Biochemist: How does a binder grip a largely helical surface where water-loving carboxylates and amides lie among hydrophobic side chains? That is the problem at this site on the phage XkdN-like protein from Clostridium.

The target sequence is: MNKMSLEDFIKKGLEKSEGIRKEADIEIEGYGPITFIRPTEDNILEYLDAQANAIKMNKNEEIIGTDYKLLANASKEFIYFSCPFLQNPELHKAWGIKDPLDAPVKAFGVENLAGIAKKIKEAFGDGKKTKEKLKN

The starting nanobody is: QVKLEESGGGLVQAGRSLRLSCAASEHLSNFKLIGWFRQAPGKERESVAVITPDGDRTSYADSVKGRFTISRDNAKKTLYLQMNSLKPEDTAVYYCAAYKGAYYNGYSWGQGTQVTVSS

A model of the two together, with the target as the first chain:
């Protein structure tokens, strides 16, 4: 049984990195397709941590509710940093936004943030690759 | 507890330049967003320029685009705002602000530095 060599490990890592999807167009109700960029690993981990910490449990480890304030705040920042449109000062001016981090709430409403954050995570999870780059 | 300290404000004639500095108590890469806000008399505080921790993305208010430049020096834990071609409308208290994430209740703010632009 041959062990993985350092050279092969480096090569496989470079191939994986080259094939990672960096942008995705996601259909958003009321708007149509919007371009999102791949979240950083830190943003993904912080979002997952917030999802886990939003689950409220009783003594028997039964789920009794959701901390919606935490989930909305985590979803808001996750969306903002993954969406160039929401970071655009033309949008902030047009909508009277004084704090850039309010843009996702203004765009989608607080109640829809968690669903949109989930769509973004799914679009960039499960080994998704750069569109058309690896065909042929 | 994040500590932010602004400097570089003052009285300046229209058309001239100023450079604001913001010294942070921790490494700038610890923030998800860091930038400059300003508050003119009788107005809401508004973003002027923001930058991501990797420096890849900057965003400028439309009113300052092309005149102001945000930059950072990670080794000095310092954020800068270069303000060129100043106008009386730029008169405000300028605040450095840092955002760490969802568990933190909003931005951490500096004390502010006054910029007054005379005609």
């Amino acid at each position: 049984m041959n062990k993985m060599s350092l050279e092969d490990f480096i090569k496989k890592g470079l191939e994986k990195s080259e094939g990672i999807r960096k942008e995705a167009d996601i259909e958003i109700e009321g708007y149509g397709p919007i371009t999102f960029i791949r979240p950083t690993e830190d943003n993904i981990l912080e979002y997952l941590d917030a999802q886990a910490n939003a689950i409220k449990m009783n003594k028997n480890e039964e789920i009794i509710g959701t901390d919606y304030k935490l989930l909305a705040n985590a979803s808001k920042e996750f969306i903002y940093f993954s969406c160039p449109f929401l970071q655009n000062p033309e949008l902030h001016k047009a909508w009277g936004i004084k704090d850039p981090l309010d843009a996702p709430v203004k765009a989608f409403g607080v109640e829809n943030l968690a669903g949109i954050a989930k769509k973004i995570k799914e679009a960039f999870g499960d080994g998704k690759k750069t569109k058309e780059k690896l065909k042929n | 507890q994040v500590k932010l300290e602004e400097s570089g404000g003052g009285l300046v004639q229209a058309g001239r330049s100023l450079r604001l500095s913001c010294a942070a108590s921790e490494h700038l890469s610890n923030f998800k967003l860091i930038g400059w806000f300003r508050q003119a008399p009788g107005k809401e505080r508004e973003s002027v320029a923001v930058i991501t921790p990797d420096g890849d993305r900057t965003s400028y208010a439309d009113s300052v685009k092309g005149r102001f430049t945000i930059s950072r020096d990670n080794a000095k834990k310092t954020l800068y705002l270069q303000m060129n071609s100043l106008k009386p409308e730029d008169t405000a208290v300028y605040y450095c602000a840092a955002y760490k994430g969802a568990y933190y209740n909003g931005y951490s703010w500096g004390q502010g530095t006054q910029v007054t632009v005379s005609s």

Structural biologist: It has to replace the water around polar groups while covering the greasy ones. In the starting model, its CDR1 and CDR3 loops converge on target Glu77, CDR2 reaches target Gln87, and the framework lies against target Lys93, Lys98 and Pro100. Numbering is sequential along each chain, with no antibody scheme. All structures and binding effects here are computed and would need confirming by experiment. Each candidate is compared with the parent sequence, the best design so far.

Biochemist: Which way does the binder substitution Gly101 to Ala shift affinity?

Structural biologist: Downward; predicted affinity drops. This CDR3 glycine only grazes target Glu77, and alanine brushes target Glu46 as well. Such faint contacts don't explain the loss. Glycine stays.

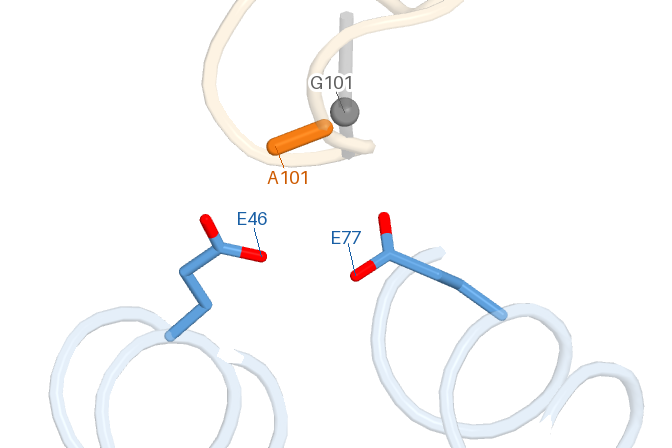
Binder Gly101 to Ala beside target Glu46 and Glu77, with the old residue gray, the new one orange and target residues blue. In every panel, a dashed line is a polar contact in that particular model; a bond that most other predictions lack is treated as absent in the text.

Biochemist: Would Tyr99 to Arg, Ala102 to Met, Tyr103 to Phe and Tyr107 to Met together be a gain or a loss?

Structural biologist: A large predicted loss. In the parent sequence, these CDR3 tyrosines hydrogen-bond to target Glu77, Asp49, Asn53 and Asp99. The candidate gives up their hydroxyls and has no reliable bound arrangement. It is dropped, though no single substitution can be blamed.

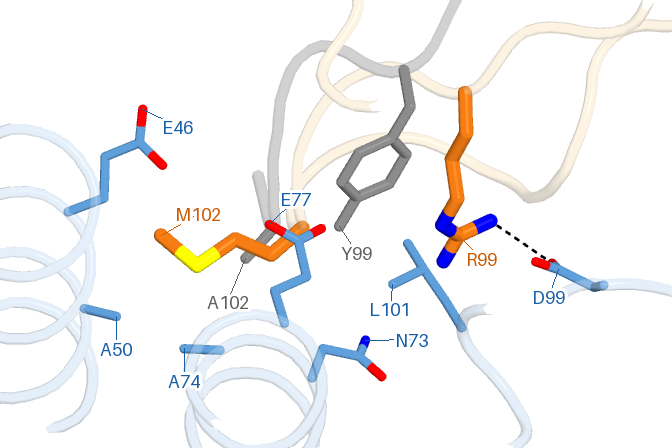
Binder Ala102 to Met and Tyr99 to Arg, with target Asn73, Ala74, Glu77 and Leu101.

Biochemist: How would you characterise the impact of Lys32 to Arg, Arg57 to Phe and Tyr103 to Pro on the bound state?

Structural biologist: It is destabilised in the model, so none is kept. In CDR1, Arg32 retains the hydrogen bond to target Asn43 and salt bridge to target Glu77, but loses the bridge to target Glu46. In CDR2, Phe57 rests against target Tyr80 and Gln87 without arginine's hydrogen bond to the latter. Binder Pro103 still touches target Leu70 but gives up the bonds to target Asp49 and Asn53. Some neighbouring CDR3 packing also goes, and these losses apparently outweigh a new hydrogen bond from binder Asn105 to target Asn73.

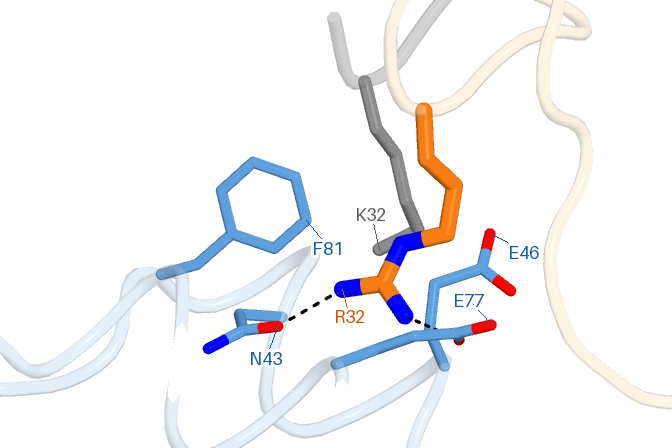
Binder Lys32 to Arg among target Asn43, Glu46, Glu77 and Phe81.

Biochemist: Is the interaction likely to be reinforced by Lys32 to Gln?

Structural biologist: No, it is predicted to be severely undermined, with no convincing complex. Glutamine can hydrogen-bond, but it is shorter than lysine and neutral. I infer that target Glu46 and Glu77 favor a positive charge nearby. Lysine stays.

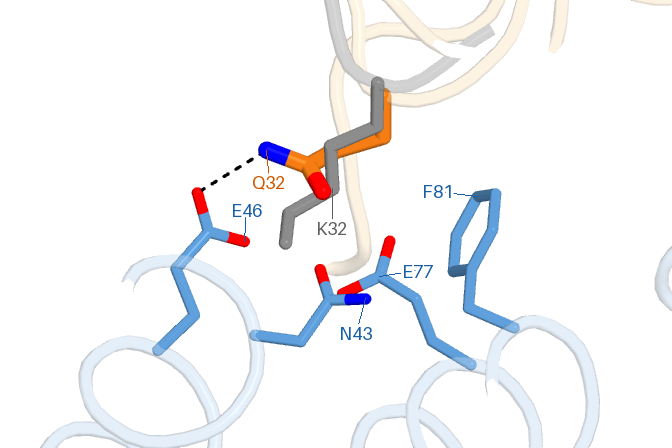
Binder Lys32 to Gln among target Asn43, Glu46, Glu77 and Phe81.

Biochemist: Tell me whether Tyr99 to Trp affects binding.

Structural biologist: It seems to: modelled binding weakens. The binder's tyrosine lies against target Leu101 and Glu77, hydrogen-bonding to the glutamate. Tryptophan keeps the leucine contact and reaches target Asn73 and Lys76, but lets go of the glutamate. A larger ring probably cannot make up for a well-placed hydroxyl, and tyrosine remains.

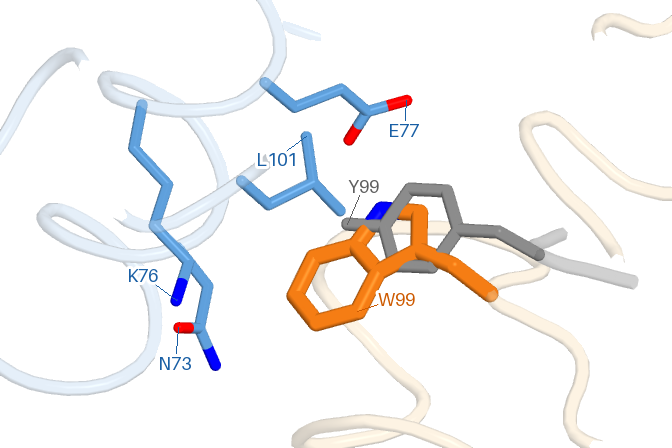
Binder Tyr99 to Trp, with target Asn73, Lys76, Glu77 and Leu101.

Biochemist: Predict the direction in which Arg57 to Tyr, Tyr99 to Gln and Ala102 to His shift affinity.

Structural biologist: Sharply downward, by the prediction, and the candidate is set aside. It cannot be placed on the target with confidence. The binder loses the arginine bonded to target Gln87 and the ring against target Leu101, while adding bulk where alanine meets target Asn73 and Ala74. Any of these could contribute.

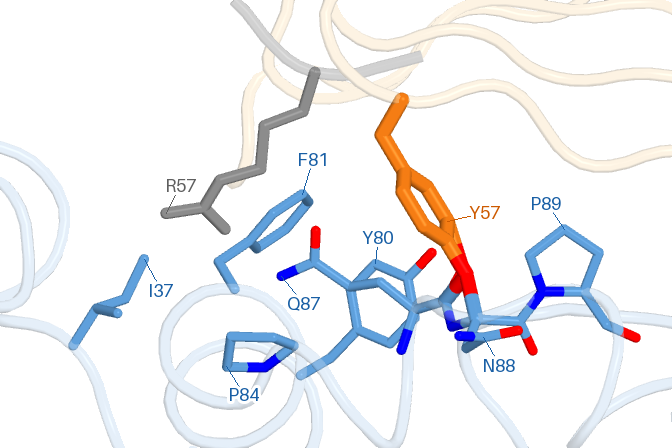
Binder Arg57 to Tyr, with target Tyr80, Phe81, Gln87 and Pro89.

Biochemist: Would Arg57 to Lys, Gly101 to Asp, Ala102 to Gly and Tyr107 to Leu be a gain or a loss?

Structural biologist: A heavy computed loss, without a trustworthy structure. Aspartate would put negative charge near target Glu77, glycine removes a packing methyl group, and leucine cannot reproduce tyrosine's hydrogen bond to target Asp99. These possible causes can't be separated. The parent sequence stands.

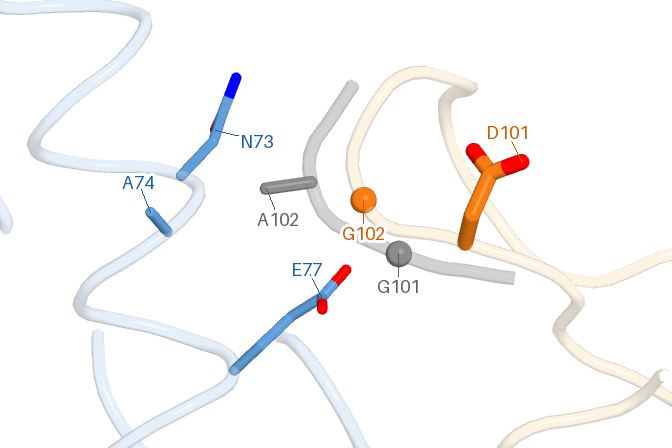
Binder Ala102 to Gly and Gly101 to Asp, with target Asn73, Ala74 and Glu77.

Biochemist: What does Tyr99 to Arg alone do to the bound state?

Structural biologist: It is strongly destabilised in the prediction, so tyrosine stays. Arginine might seem a natural partner for target Glu77, yet no dependable binding mode emerges. The position probably needs tyrosine's particular shape, which covers target Leu101 while presenting a hydroxyl to the glutamate.

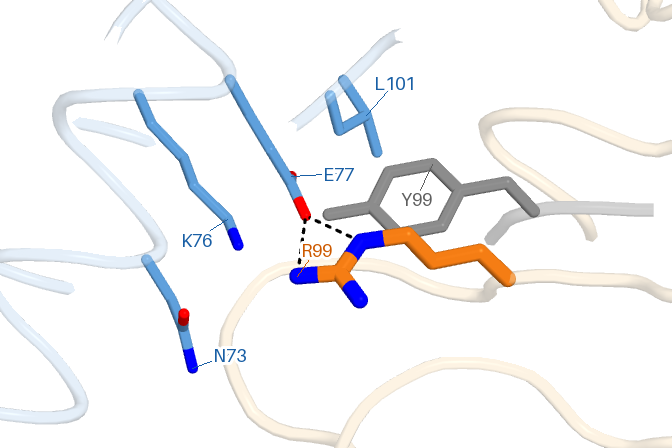
Binder Tyr99 to Arg, with target Asn73, Lys76, Glu77 and Leu101.

Biochemist: Is Tyr107 to Arg likely to reinforce the interaction?

Structural biologist: No, it is expected to undermine it. Arginine forms a salt bridge with target Asp99, but the binder's tyrosine both hydrogen-bonds to that residue and packs against it and target Leu101. The charge pair seems not to repay the lost packing, and it isn't kept.

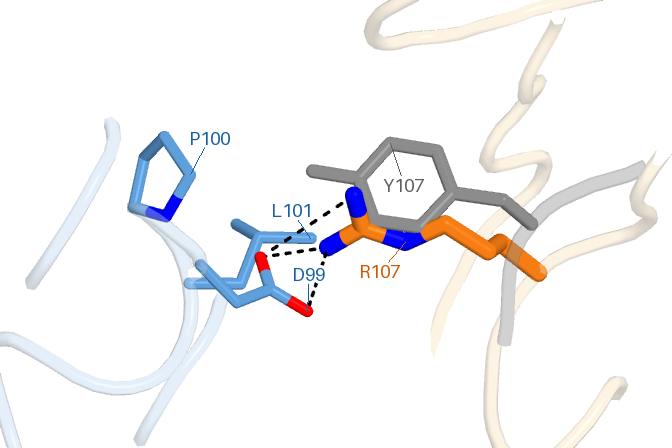
Binder Tyr107 to Arg, with target Asp99, Pro100 and Leu101.

Biochemist: Tell me whether Pro53 to Val affects binding.

Structural biologist: It seems to: predicted binding improves. Neither residue at this CDR2 position makes lasting contact with the target, but binder Thr52 now packs against target Phe81, and binder Ser59 against target Pro89. Removing proline's backbone constraint may let the loop settle closer. Val53 joins the parent sequence.

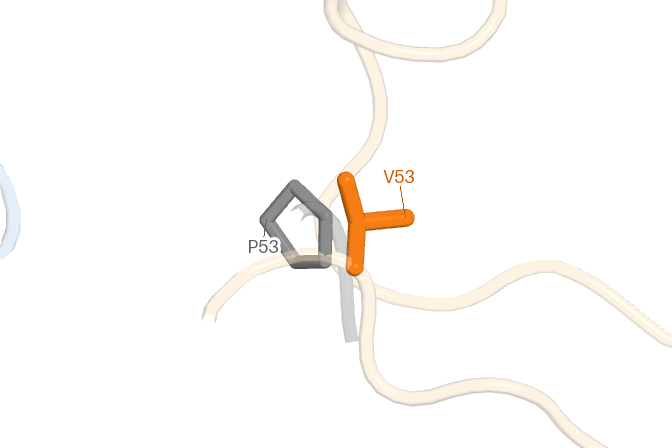
Binder Pro53 to Val, with no target residue close enough to be drawn.

Biochemist: Which way do Leu33 to Trp, Ser59 to Lys and Tyr103 to Asp move affinity?

Structural biologist: Downward; computed affinity drops steeply, with no credible complex. In the parent sequence, binder Leu33 touches target Phe81 and Leu101, and binder Ser59 touches target Pro89, so larger residues might crowd both spots. Binder Tyr103 hydrogen-bonds to target Asn53 and the backbone of target Asp49 and Ala50, where another carboxylate could be repelled. All three are discarded.

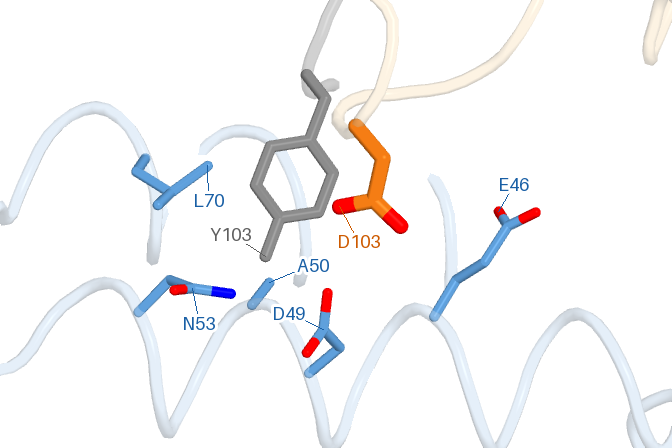
Binder Tyr103 to Asp, laid onto the parent's pose, with target Asp49, Ala50, Asn53 and Leu70.

Biochemist: Would Lys100 to Arg, Gly101 to Ser and Tyr103 to Arg be a gain or a loss?

Structural biologist: A predicted gain, and all three CDR3 substitutions carry forward. Binder Arg103 keeps a hydrogen bond to target Asn53 and adds a salt bridge to target Asp49. Binder Arg100, like the lysine, has no persistent target contact, and Ser101 only skims target Glu46 and Glu77. The new charge pair is a plausible cause, though it isn't isolated. The gain comes despite binder Lys32 losing its bridge to target Glu77.

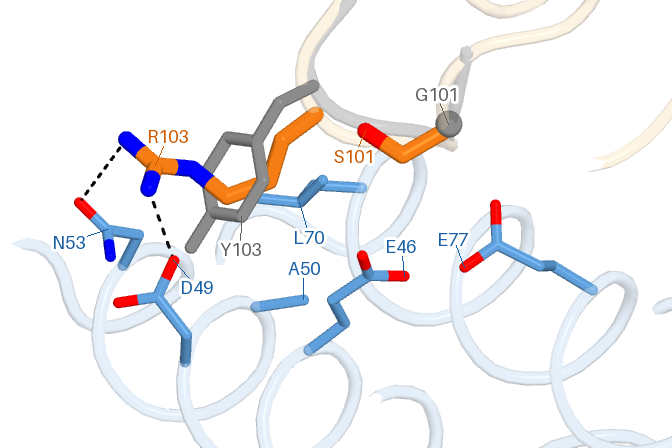
Binder Tyr103 to Arg and Gly101 to Ser, with target Glu46, Asp49, Asn53 and Glu77.

Biochemist: How would you characterise the impact of Ala102 to Leu?

Structural biologist: The modelled bound state is greatly destabilised, and its geometry becomes uncertain. The binder's alanine tucks against target Asn73 and Ala74 while its backbone hydrogen-bonds to target Glu77. That close approach probably suits a methyl group and leaves no room for leucine. Alanine stays.

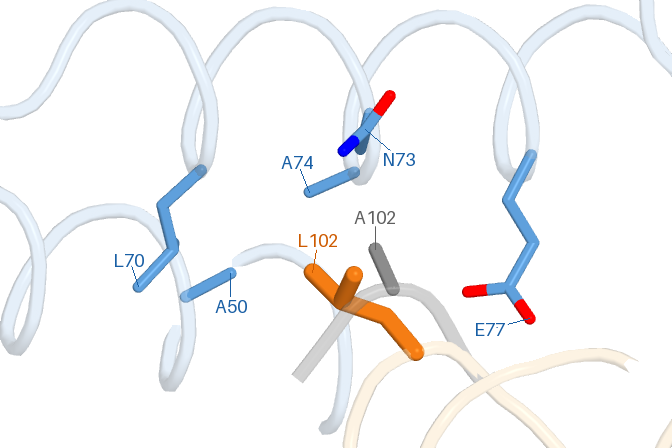
Binder Ala102 to Leu, with target Leu70, Asn73, Ala74 and Glu77.

Biochemist: Is the interaction likely to be reinforced by Leu33 to Tyr, Thr52 to Ser and Arg57 to Lys?

Structural biologist: No, it is predicted to be badly undermined, with no reliable placement. Binder Leu33 lightly touches target Phe81, Thr52 packs against that same ring, and Arg57 hydrogen-bonds to target Gln87. Added bulk, a missing methyl or a shorter hydrogen-bond donor could each disturb this patch. None is retained.

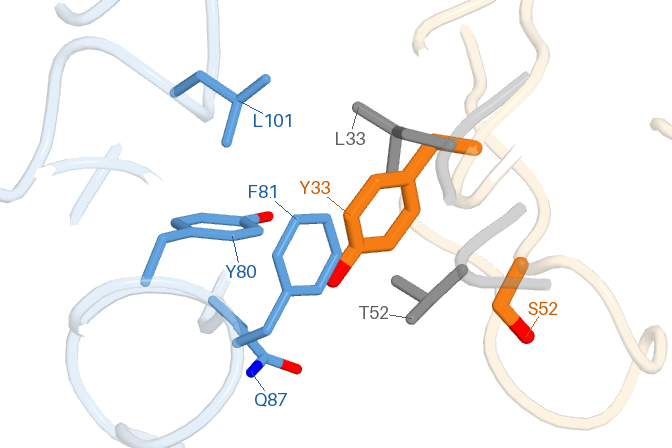
Binder Leu33 to Tyr and Thr52 to Ser, laid onto the parent's pose, with target Tyr80, Phe81, Gln87 and Leu101.

Biochemist: Tell me whether Ile34 to Leu, Val50 to Asp, Thr52 to Asn and Gly55 to Ile affect binding.

Structural biologist: They seem to: computed binding improves, and all four enter the parent sequence. Binder Asn52 still packs against target Phe81 and adds a hydrogen bond to target Gln87, as suits an amide. In CDR2, Asp50 just grazes target Pro100, while Ile55, like Leu34 in CDR1, makes no steady contact. Binder Ser47 loses a hydrogen bond to the backbone of target Lys98. Asparagine offers the most visible explanation, but the credit belongs to the set.

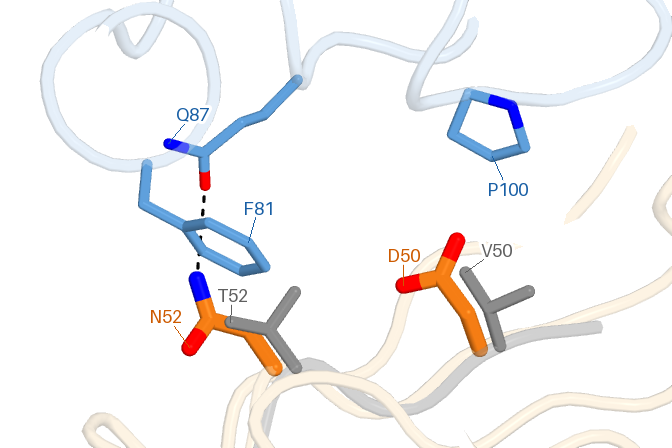
Binder Thr52 to Asn and Val50 to Asp, with target Phe81, Gln87 and Pro100.

Biochemist: In this parent sequence, which way does Tyr99 to Arg shift affinity?

Structural biologist: Far downward, according to the model. Arginine touches target Leu101 but pairs with target Asp99 instead of bonding to target Glu77. The binder shifts, gaining some contacts while losing others, including the hydrogen bond from its Lys32 to target Asn43. Tyrosine may help hold the interface in register, and it stays.

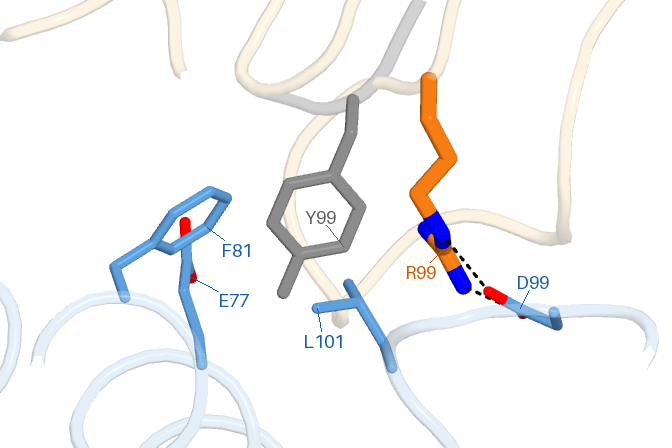
Binder Tyr99 to Arg, with target Glu77, Phe81, Asp99 and Leu101.

Biochemist: Would Leu33 to Ile, Asp50 to Asn, Arg57 to Ser and Tyr107 to Asp be a gain or a loss?

Structural biologist: A large predicted loss, leaving no well-defined complex. Serine may be too short to reach target Gln87, isoleucine could fit differently against target Phe81, and the new aspartate would face like charge at target Asp99. Their separate effects are unknown, and the candidate is dropped.

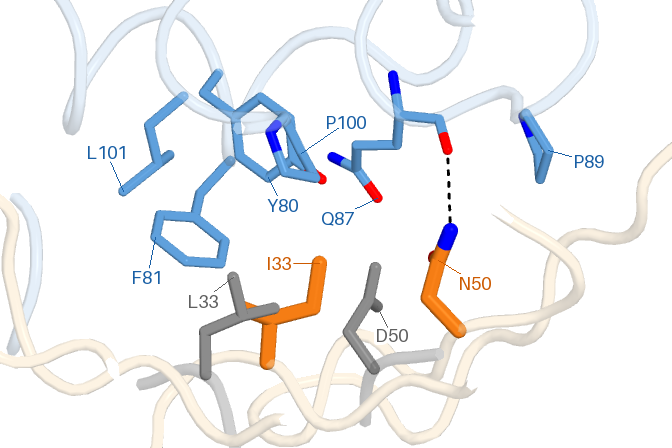
Binder Leu33 to Ile and Asp50 to Asn, with target Tyr80, Phe81, Pro100 and Leu101.

Biochemist: Which design comes out best overall?

Structural biologist: The current parent sequence, predicted to bind far better than the start. It carries Ile34 to Leu, Val50 to Asp, Thr52 to Asn, Pro53 to Val, Gly55 to Ile, Lys100 to Arg, Gly101 to Ser and Tyr103 to Arg.

Its sequence is: QVKLEESGGGLVQAGRSLRLSCAASEHLSNFKLLGWFRQAPGKERESVADINVDIDRTSYADSVKGRFTISRDNAKKTLYLQMNSLKPEDTAVYYCAAYRSARYNGYSWGQGTQVTVSS

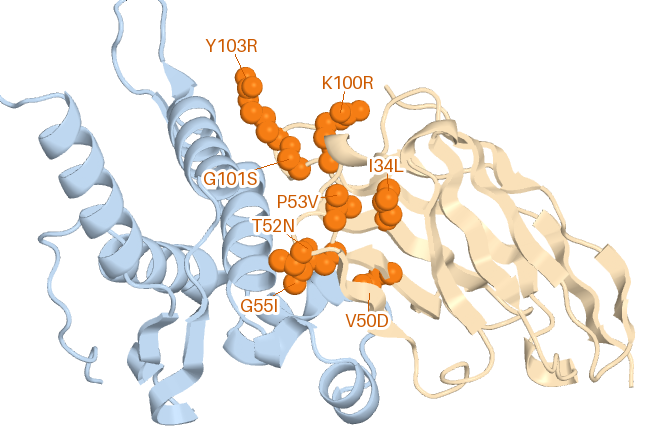
The whole final complex, with the target pale blue, the binder pale orange and side chains that differ from the start as orange spheres.

Biochemist: So what does this target want from a binder?

Structural biologist: The predictions favor positive charge in particular places: binder Lys32 beside target Glu46, and binder Arg103 beside target Asp49. At binder positions 99 and 107 they favor tyrosines, whose rings cover target Leu101 while their hydroxyls can engage target Glu77 and Asp99. Binder position 102 suits alanine, snug against the helix.

In CDR2 they favor valine over proline at 53, with Asn52 and Arg57 hydrogen-bonding to target Gln87. Binder Leu33 covers target Phe81, while framework Ser47 and Asp62 hold the backbone of target Lys98 and the charge of target Lys93. Support for binder Leu33, Asn52, Arg57 and Arg103 comes only from contacts and combined substitutions, and for the framework from contacts alone.

The predictions argue against neutralising binder Lys32, enlarging Ala102, or exchanging either tyrosine for arginine merely because an acid lies nearby. At those two positions, a modelled salt bridge appears to be worth less than a ring that both packs and hydrogen-bonds.